# Reshaping a nanobody against a bacterial plasmid stabilization system protein

The starting design is a nanobody that lays its CDR3 loop against the helices of a bacterial plasmid stabilization system protein, with CDR1 resting on a neighbouring strand.

Target sequence: MYELVWTAGFTRAANKFVDQHRELRTKLAATLRDLENDPFQPHLRYHHLTGKLKVIQAVSITHSYRITLTVMITDKEIILLDIGGHGDVYR

Starting design: QLQLVESGGGLVQAGGSMRLSCAASGSIRSYRMGWHRQAPGKQRELVAAIYGDSTKYDDSVKGRFTISRDNTKNTVYLQMNSLKVEDTAVYYCARSFFFDGDPAYWGQGTQVTVSS

Computed backbone of the complex, before any changes:
Amino acid sequence: MYELVWTAGFTRAANKFVDQHRELRTKLAATLRDLENDPFQPHLRYHHLTGKLKVIQAVSITHSYRITLTVMITDKEIILLDIGGHGDVYR
Amino acid sequence: QLQLVESGGGLVQAGGSMRLSCAASGSIRSYRMGWHRQAPGKQRELVAAIYGDSTKYDDSVKGRFTISRDNTKNTVYLQMNSLKVEDTAVYYCARSFFFDGDPAYWGQGTQVTVSS
Repeated sequence: MYELVWTAGFTRAANKFVDQHRELRTKLAATLRDLENDPFQPHLRYHHLTGKLKVIQAVSITHSYRITLTVMITDKEIILLDIGGHGDVYR
Repeated sequence: QLQLVESGGGLVQAGGSMRLSCAASGSIRSYRMGWHRQAPGKQRELVAAIYGDSTKYDDSVKGRFTISRDNTKNTVYLQMNSLKVEDTAVYYCARSFFFDGDPAYWGQGTQVTVSS
């Protein structure tokens, strides 16, 4: 089981996201629960970002929205970084 | 999975006090923690919640109950004073990912019985 580490940026982004997308609150909660259990599950579509951001990973909330994060395998921690749509989280 | 374990329930006379504890198997710091209760034949209802430094109480317990937490012990408390027979219920601890979200994890519950 992984511990989620909430950065200040992620906390603001998550609150904004659920306020703007009330219909996706349950989906975001399920995604975070899946991350705590195992971030490598196939439906999360875990992958490294390309280019300059290779040290940052992403998982899918939906086809349109993603979470950026860093998995610290040795410490069993996931650093939550940002939420956004396609393009927004890959910049 | 995260586990939540309530303790401290039991039988108490009306007007008495009781303190419930909820021990979490993981961090509670960044999450909304809450106490809910379910009386026989009724729906489970929110009693108290804590998120960061903010607290919220149901009107029926305001001024009598106090929610608090110890993030270093991953433990949430409910101090219940001036107990009434209508406070009789199973009390459940819960953790939510969001301020305005449904609980993602629940405890097994602890019975509180207030006798007249």

Numbering is sequential along each chain, with no antibody scheme. Binder F97 and F98 cover the target's A29 and L32, while binder S30 and Y31 meet its W6. Target E36 forms a salt bridge with binder R95 and a hydrogen bond with binder Y105.

All structures and changes in binding here come from computation, not experiment. Each trial swaps binder residues in the baseline, the best design so far.

## CDR3 against the helices

What does F98W do, where the phenylalanine touches target V18, L28, A29 and L32?

Prediction: The modelled interface improves, and the swap is kept. W98 lies against target W6, T11 and A14 and hydrogen-bonds to N15, while binder F99 gains contact with target V18 and R25. The larger ring, with its hydrogen-bond donor, probably suits this partly polar patch.

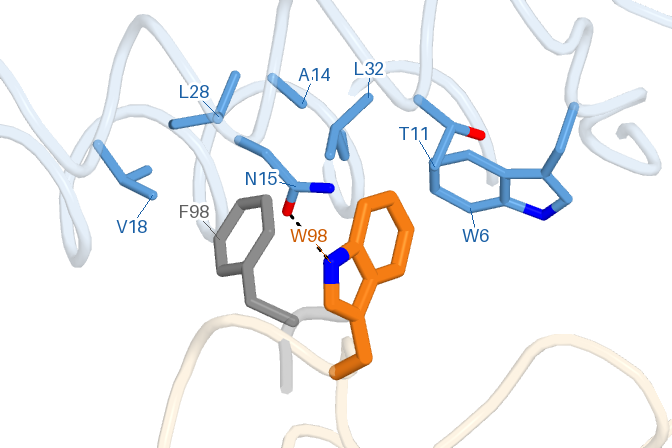
F98W, with the old side chain gray, the new one orange, and target residues including W6, T11 and N15 blue. The close-ups each come from a single predicted structure, whose polar contacts are dashed; the text counts only contacts that most of the models share.

What follows from K56E, F97Y and A104M together? K56 has no steady contact, F97 touches target W6, A29 and L32, and A104 grazes target R33.

Prediction: This variant is predicted to bind more tightly and becomes the baseline. Y97 keeps the ring contacts and hydrogen-bonds to target E36 and the R33 backbone. M104 lies along target A29, A30 and R33, its backbone bonding to R33, while E56 stays unengaged. Added packing or hydrogen bonding could explain the gain.

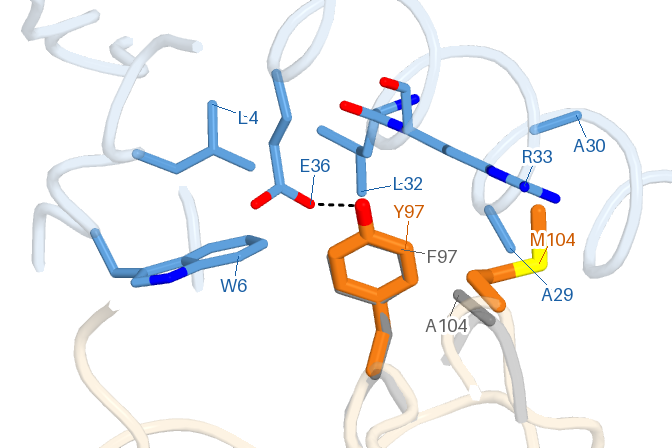
F97Y and A104M beside target A29, R33 and E36.

## The rings around target W6 and E36

How do Y31G, Y97F and Y105R fare? Y31 hydrogen-bonds to target W6, and the other two tyrosines to target E36.

Prediction: The modelled interface deteriorates sharply, with no reliable placement of the binder. The loss cannot be assigned to one swap.

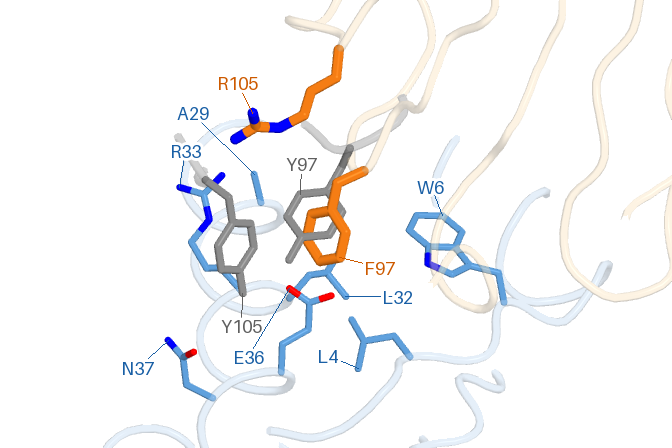
Y97F and Y105R near target R33, E36 and N37.

What about Y97I, M104V and Y105H, which replace three residues touching target R33?

Prediction: Predicted affinity is far lower, and the binding pose is uncertain. The smaller side chains may cover the helix poorly.

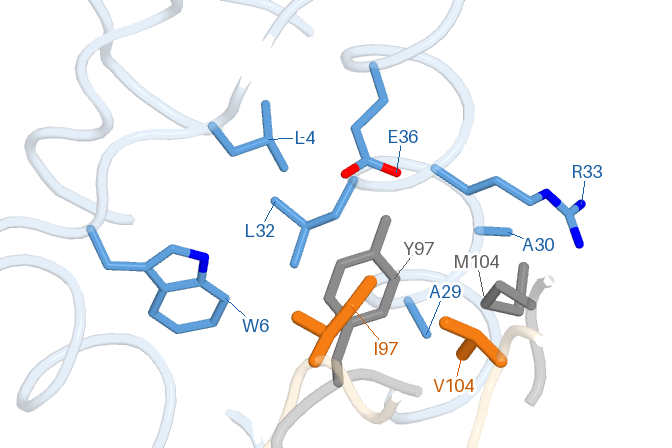
Y97I and M104V with target A29, L32 and R33.

What happens with Y31N alone, at the tyrosine that rests on and hydrogen-bonds to target W6?

Prediction: The design is expected to bind much more weakly. N31 makes no lasting contact, and binder W98 and Y105 lose some packing too. A small polar group apparently cannot stand in for the ring.

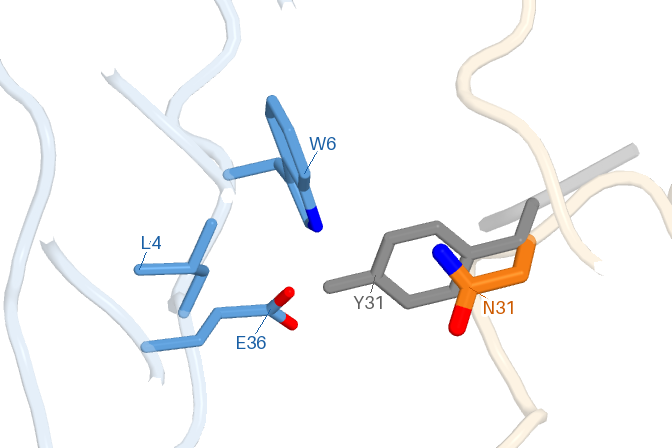
Y31N near target L4, W6 and E36.

How does Y97D fare, where the ring covers target W6, A29 and L32?

Prediction: The modelled interface deteriorates greatly, leaving no dependable pose. Aspartate removes the ring and would bring negative charge near target E36, both plausible costs.

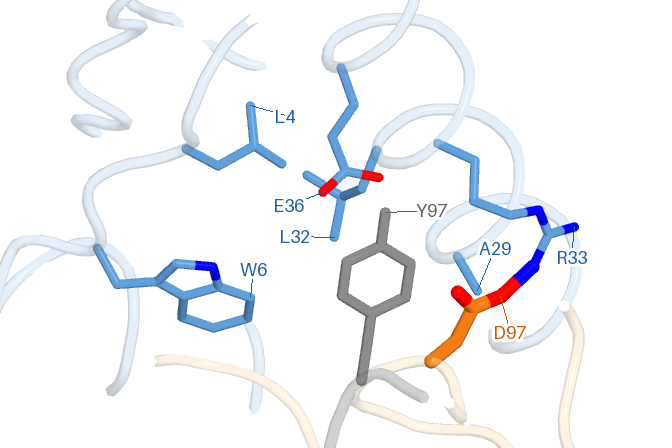
Y97D among target W6, L32 and E36.

What comes of S27R, Y31L and Y97L? S27 brushes target E3, and both tyrosines lean on target W6.

Prediction: Computed affinity is much lower, with no clear docking arrangement. Leucine may be a poor substitute for flat rings, though the arginine could also contribute.

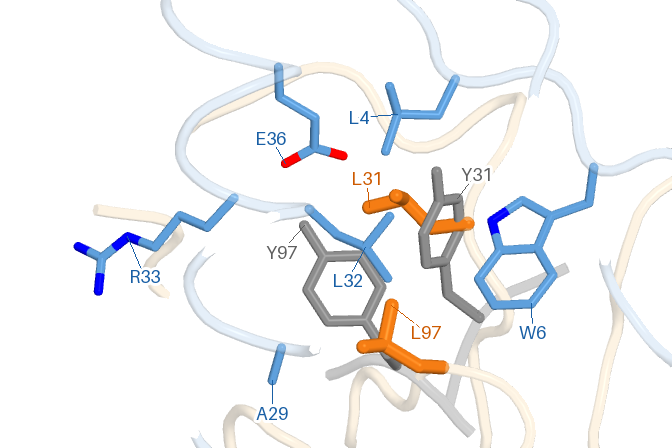
Y97L and Y31L around target L4, W6 and L32.

What does Y97F do alone, removing the hydroxyl from a residue that hydrogen-bonds to target E36 and the R33 backbone?

Prediction: Predicted affinity is about the same, and the baseline keeps Y97. F97 loses those bonds but still covers target W6, A29 and L32, so the ring seems to matter more than the hydroxyl. This suggests that the earlier three-swap gain owes more to A104M than to F97Y, and that Y31G or Y105R drives the loss in their trial.

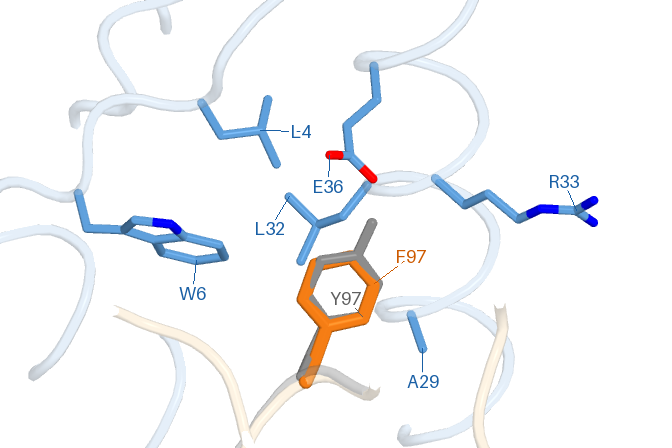
Y97F beside target W6, A29, L32 and E36.

## The middle of CDR3 and its neighbours

What is the effect of F99T, where the phenylalanine touches target V18, R25, L28, A29 and L32?

Prediction: The variant is predicted to bind far more weakly. T99 holds no steady contact. Despite some new contacts elsewhere, binder Y31 loses its hydrogen bond to target W6, and binder W98 leaves target W6 and T11. Threonine is probably too small and polar to anchor the loop on this greasy patch.

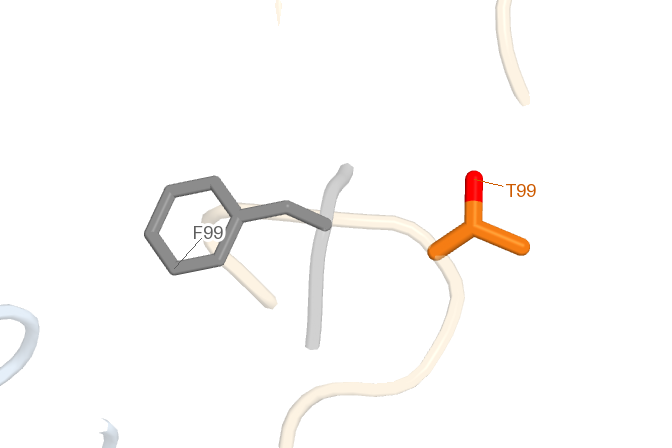
F99T, with the earlier binder laid onto the variant's pose.

How do Y31F, Y97W and M104L fare? Both tyrosines touch target W6, and M104 spans target A29, A30 and R33.

Prediction: Modelled affinity is much lower, and no trustworthy pose emerges. Each swap stays within a chemical family, so exact shape or lost hydrogen bonds may matter.

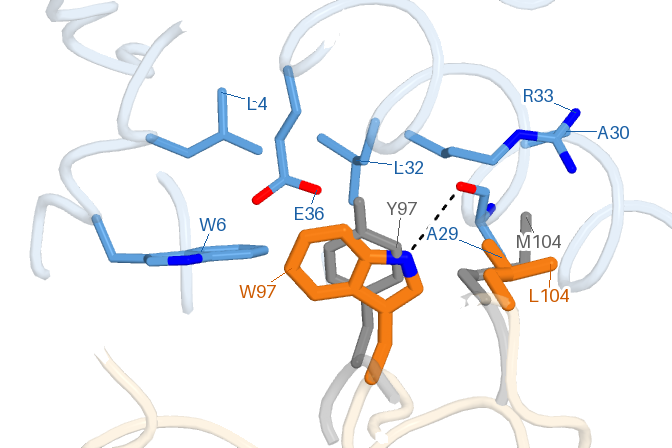
Y97W and M104L near target W6, A30 and R33.

What do S54L, D100T and P103V bring? Only D100 has steady contacts, with target R25 and A29.

Prediction: Predicted affinity is higher, and all three swaps enter the baseline. L54 stays unengaged, T100 grazes target A29, and V103 grazes target R33. Binder D102 gains a hydrogen bond to target T26 and binder Y97 settles against target R33, while binder F99 loses contact with target R25. Since the new side chains touch so little, the benefit may come through loop shape.

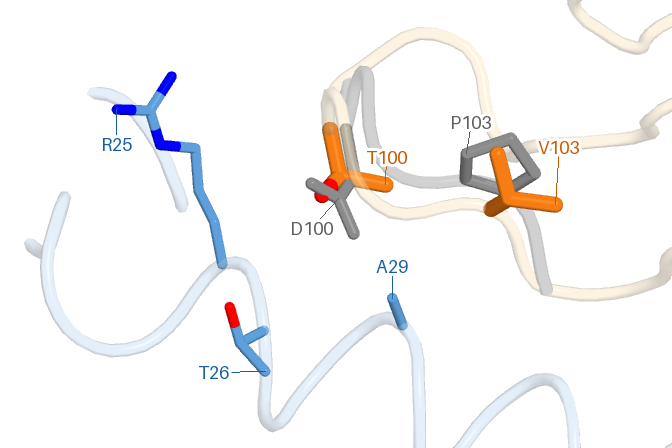
D100T and P103V beside target R25, T26 and A29.

What about F99Q, at the ring lying on target V18, L28, A29 and L32?

Prediction: The modelled interface deteriorates severely, and the binder has no convincing placement. As with threonine, a polar side chain seems ill suited to this hydrophobic surface.

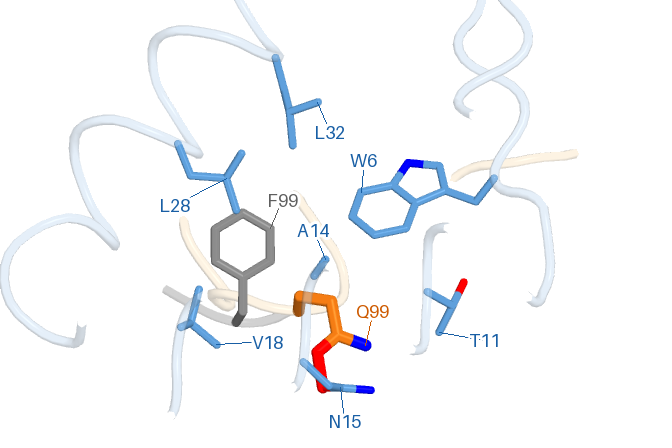
F99Q with target V18, L28 and L32.

What follows from F99W, D102E and M104R? F99 covers that same patch, D102 hydrogen-bonds to target T26, and M104 rests on target A29 and R33.

Prediction: Binding is predicted to be far weaker. W99 touches more of the target, but E102 loses the T26 bond, R104 puts positive charge beside target R33, and binder Y97 loses its bonds to the target backbone. Repulsion and lost bonds may outweigh the added contact, though the bulkier tryptophan could share the blame.

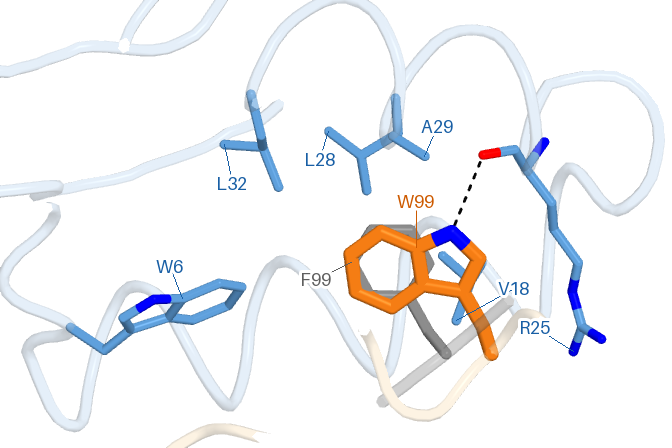
F99W among target W6, V18, R25 and L28.

## CDR3 along target L32 and R33, and the CDR2 flank

What does Y97N do, where tyrosine touches target W6, A29, L32, R33 and E36?

Prediction: Expected affinity is far lower, with the pose unresolved. Asparagine is neutral yet fares like aspartate, which points to the missing ring more than to charge.

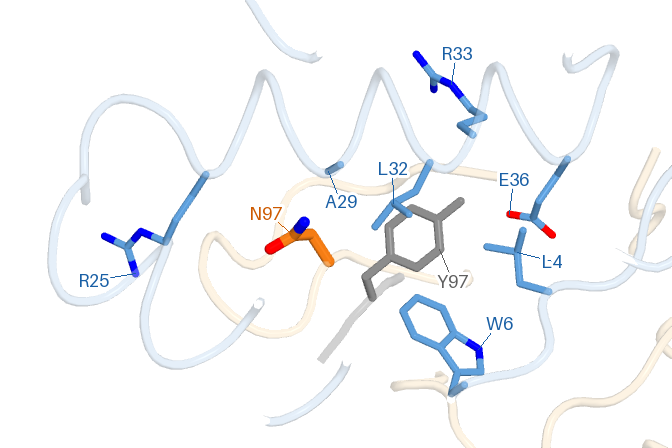
Y97N, laid onto the earlier design's pose, near target W6, L32 and R33.

How does Y51K fare, at a CDR2 residue with no steady target contact?

Prediction: The modelled interface is essentially unchanged in quality, and the swap is not kept. K51 is likewise unengaged, which probably explains this, although binder W98 loses its packing against target N15.

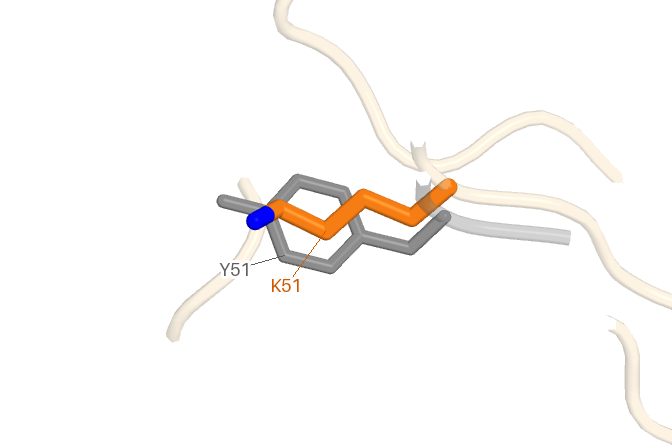
Y51K in the binder's CDR2.

What comes of Y97N, G101D and M104I? Y97 and M104 both touch target A29 and R33, while G101 has no lasting contact.

Prediction: The design is predicted to bind much more weakly and lacks a reliable pose. Y97N does this alone, so little can be learned about the other two swaps.

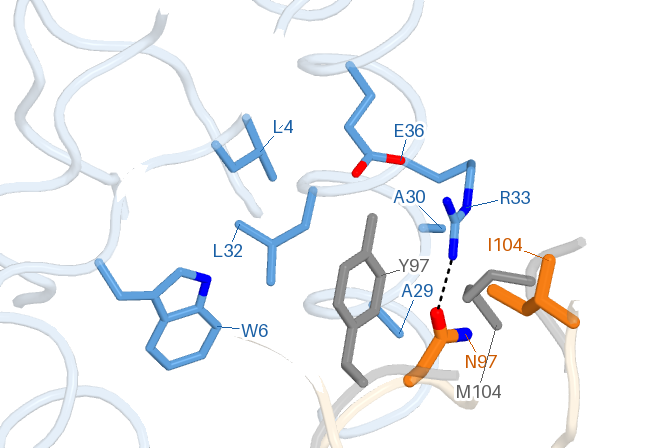
Y97N and M104I beside target A29, L32 and R33.

## The whole interface

The best design carries K56E, F97Y, F98W, A104M, S54L, D100T and P103V. Its interface is modelled with confidence, and its predicted affinity is far higher than the starting design's.

Final design: QLQLVESGGGLVQAGGSMRLSCAASGSIRSYRMGWHRQAPGKQRELVAAIYGDLTEYDDSVKGRFTISRDNTKNTVYLQMNSLKVEDTAVYYCARSYWFTGDVMYWGQGTQVTVSS

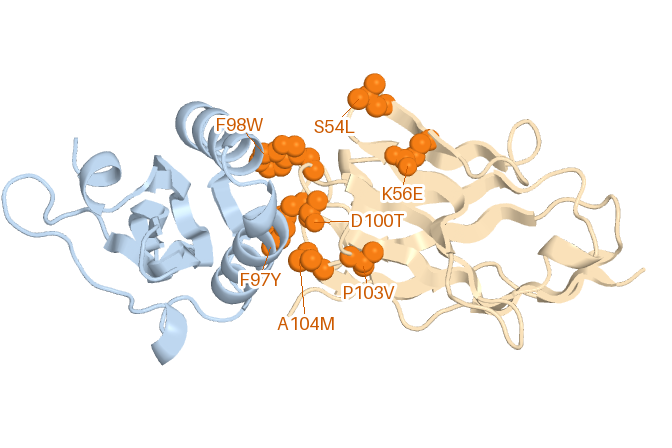
The final complex, with the target pale blue, the binder pale orange, and side chains that differ from the start as orange spheres.

The predictions favor an aromatic core on the binder: tyrosine at 31 against target W6, tyrosine or phenylalanine at 97 over target A29 and L32, tryptophan at 98 reaching target N15, and phenylalanine at 99 on target V18 and L28. Around it, the best design has M104 along target R33, D102 bonded to target T26, and R95 and Y105 holding target E36. The CDR2 positions tried make no steady contact.

The predictions argue most clearly against replacing the rings at 31, 97 or 99 with smaller polar side chains. Aliphatic replacements at 31 or 97, positive charge at 104 and changes to Y105 also look unfavorable, though that evidence comes only from combined swaps.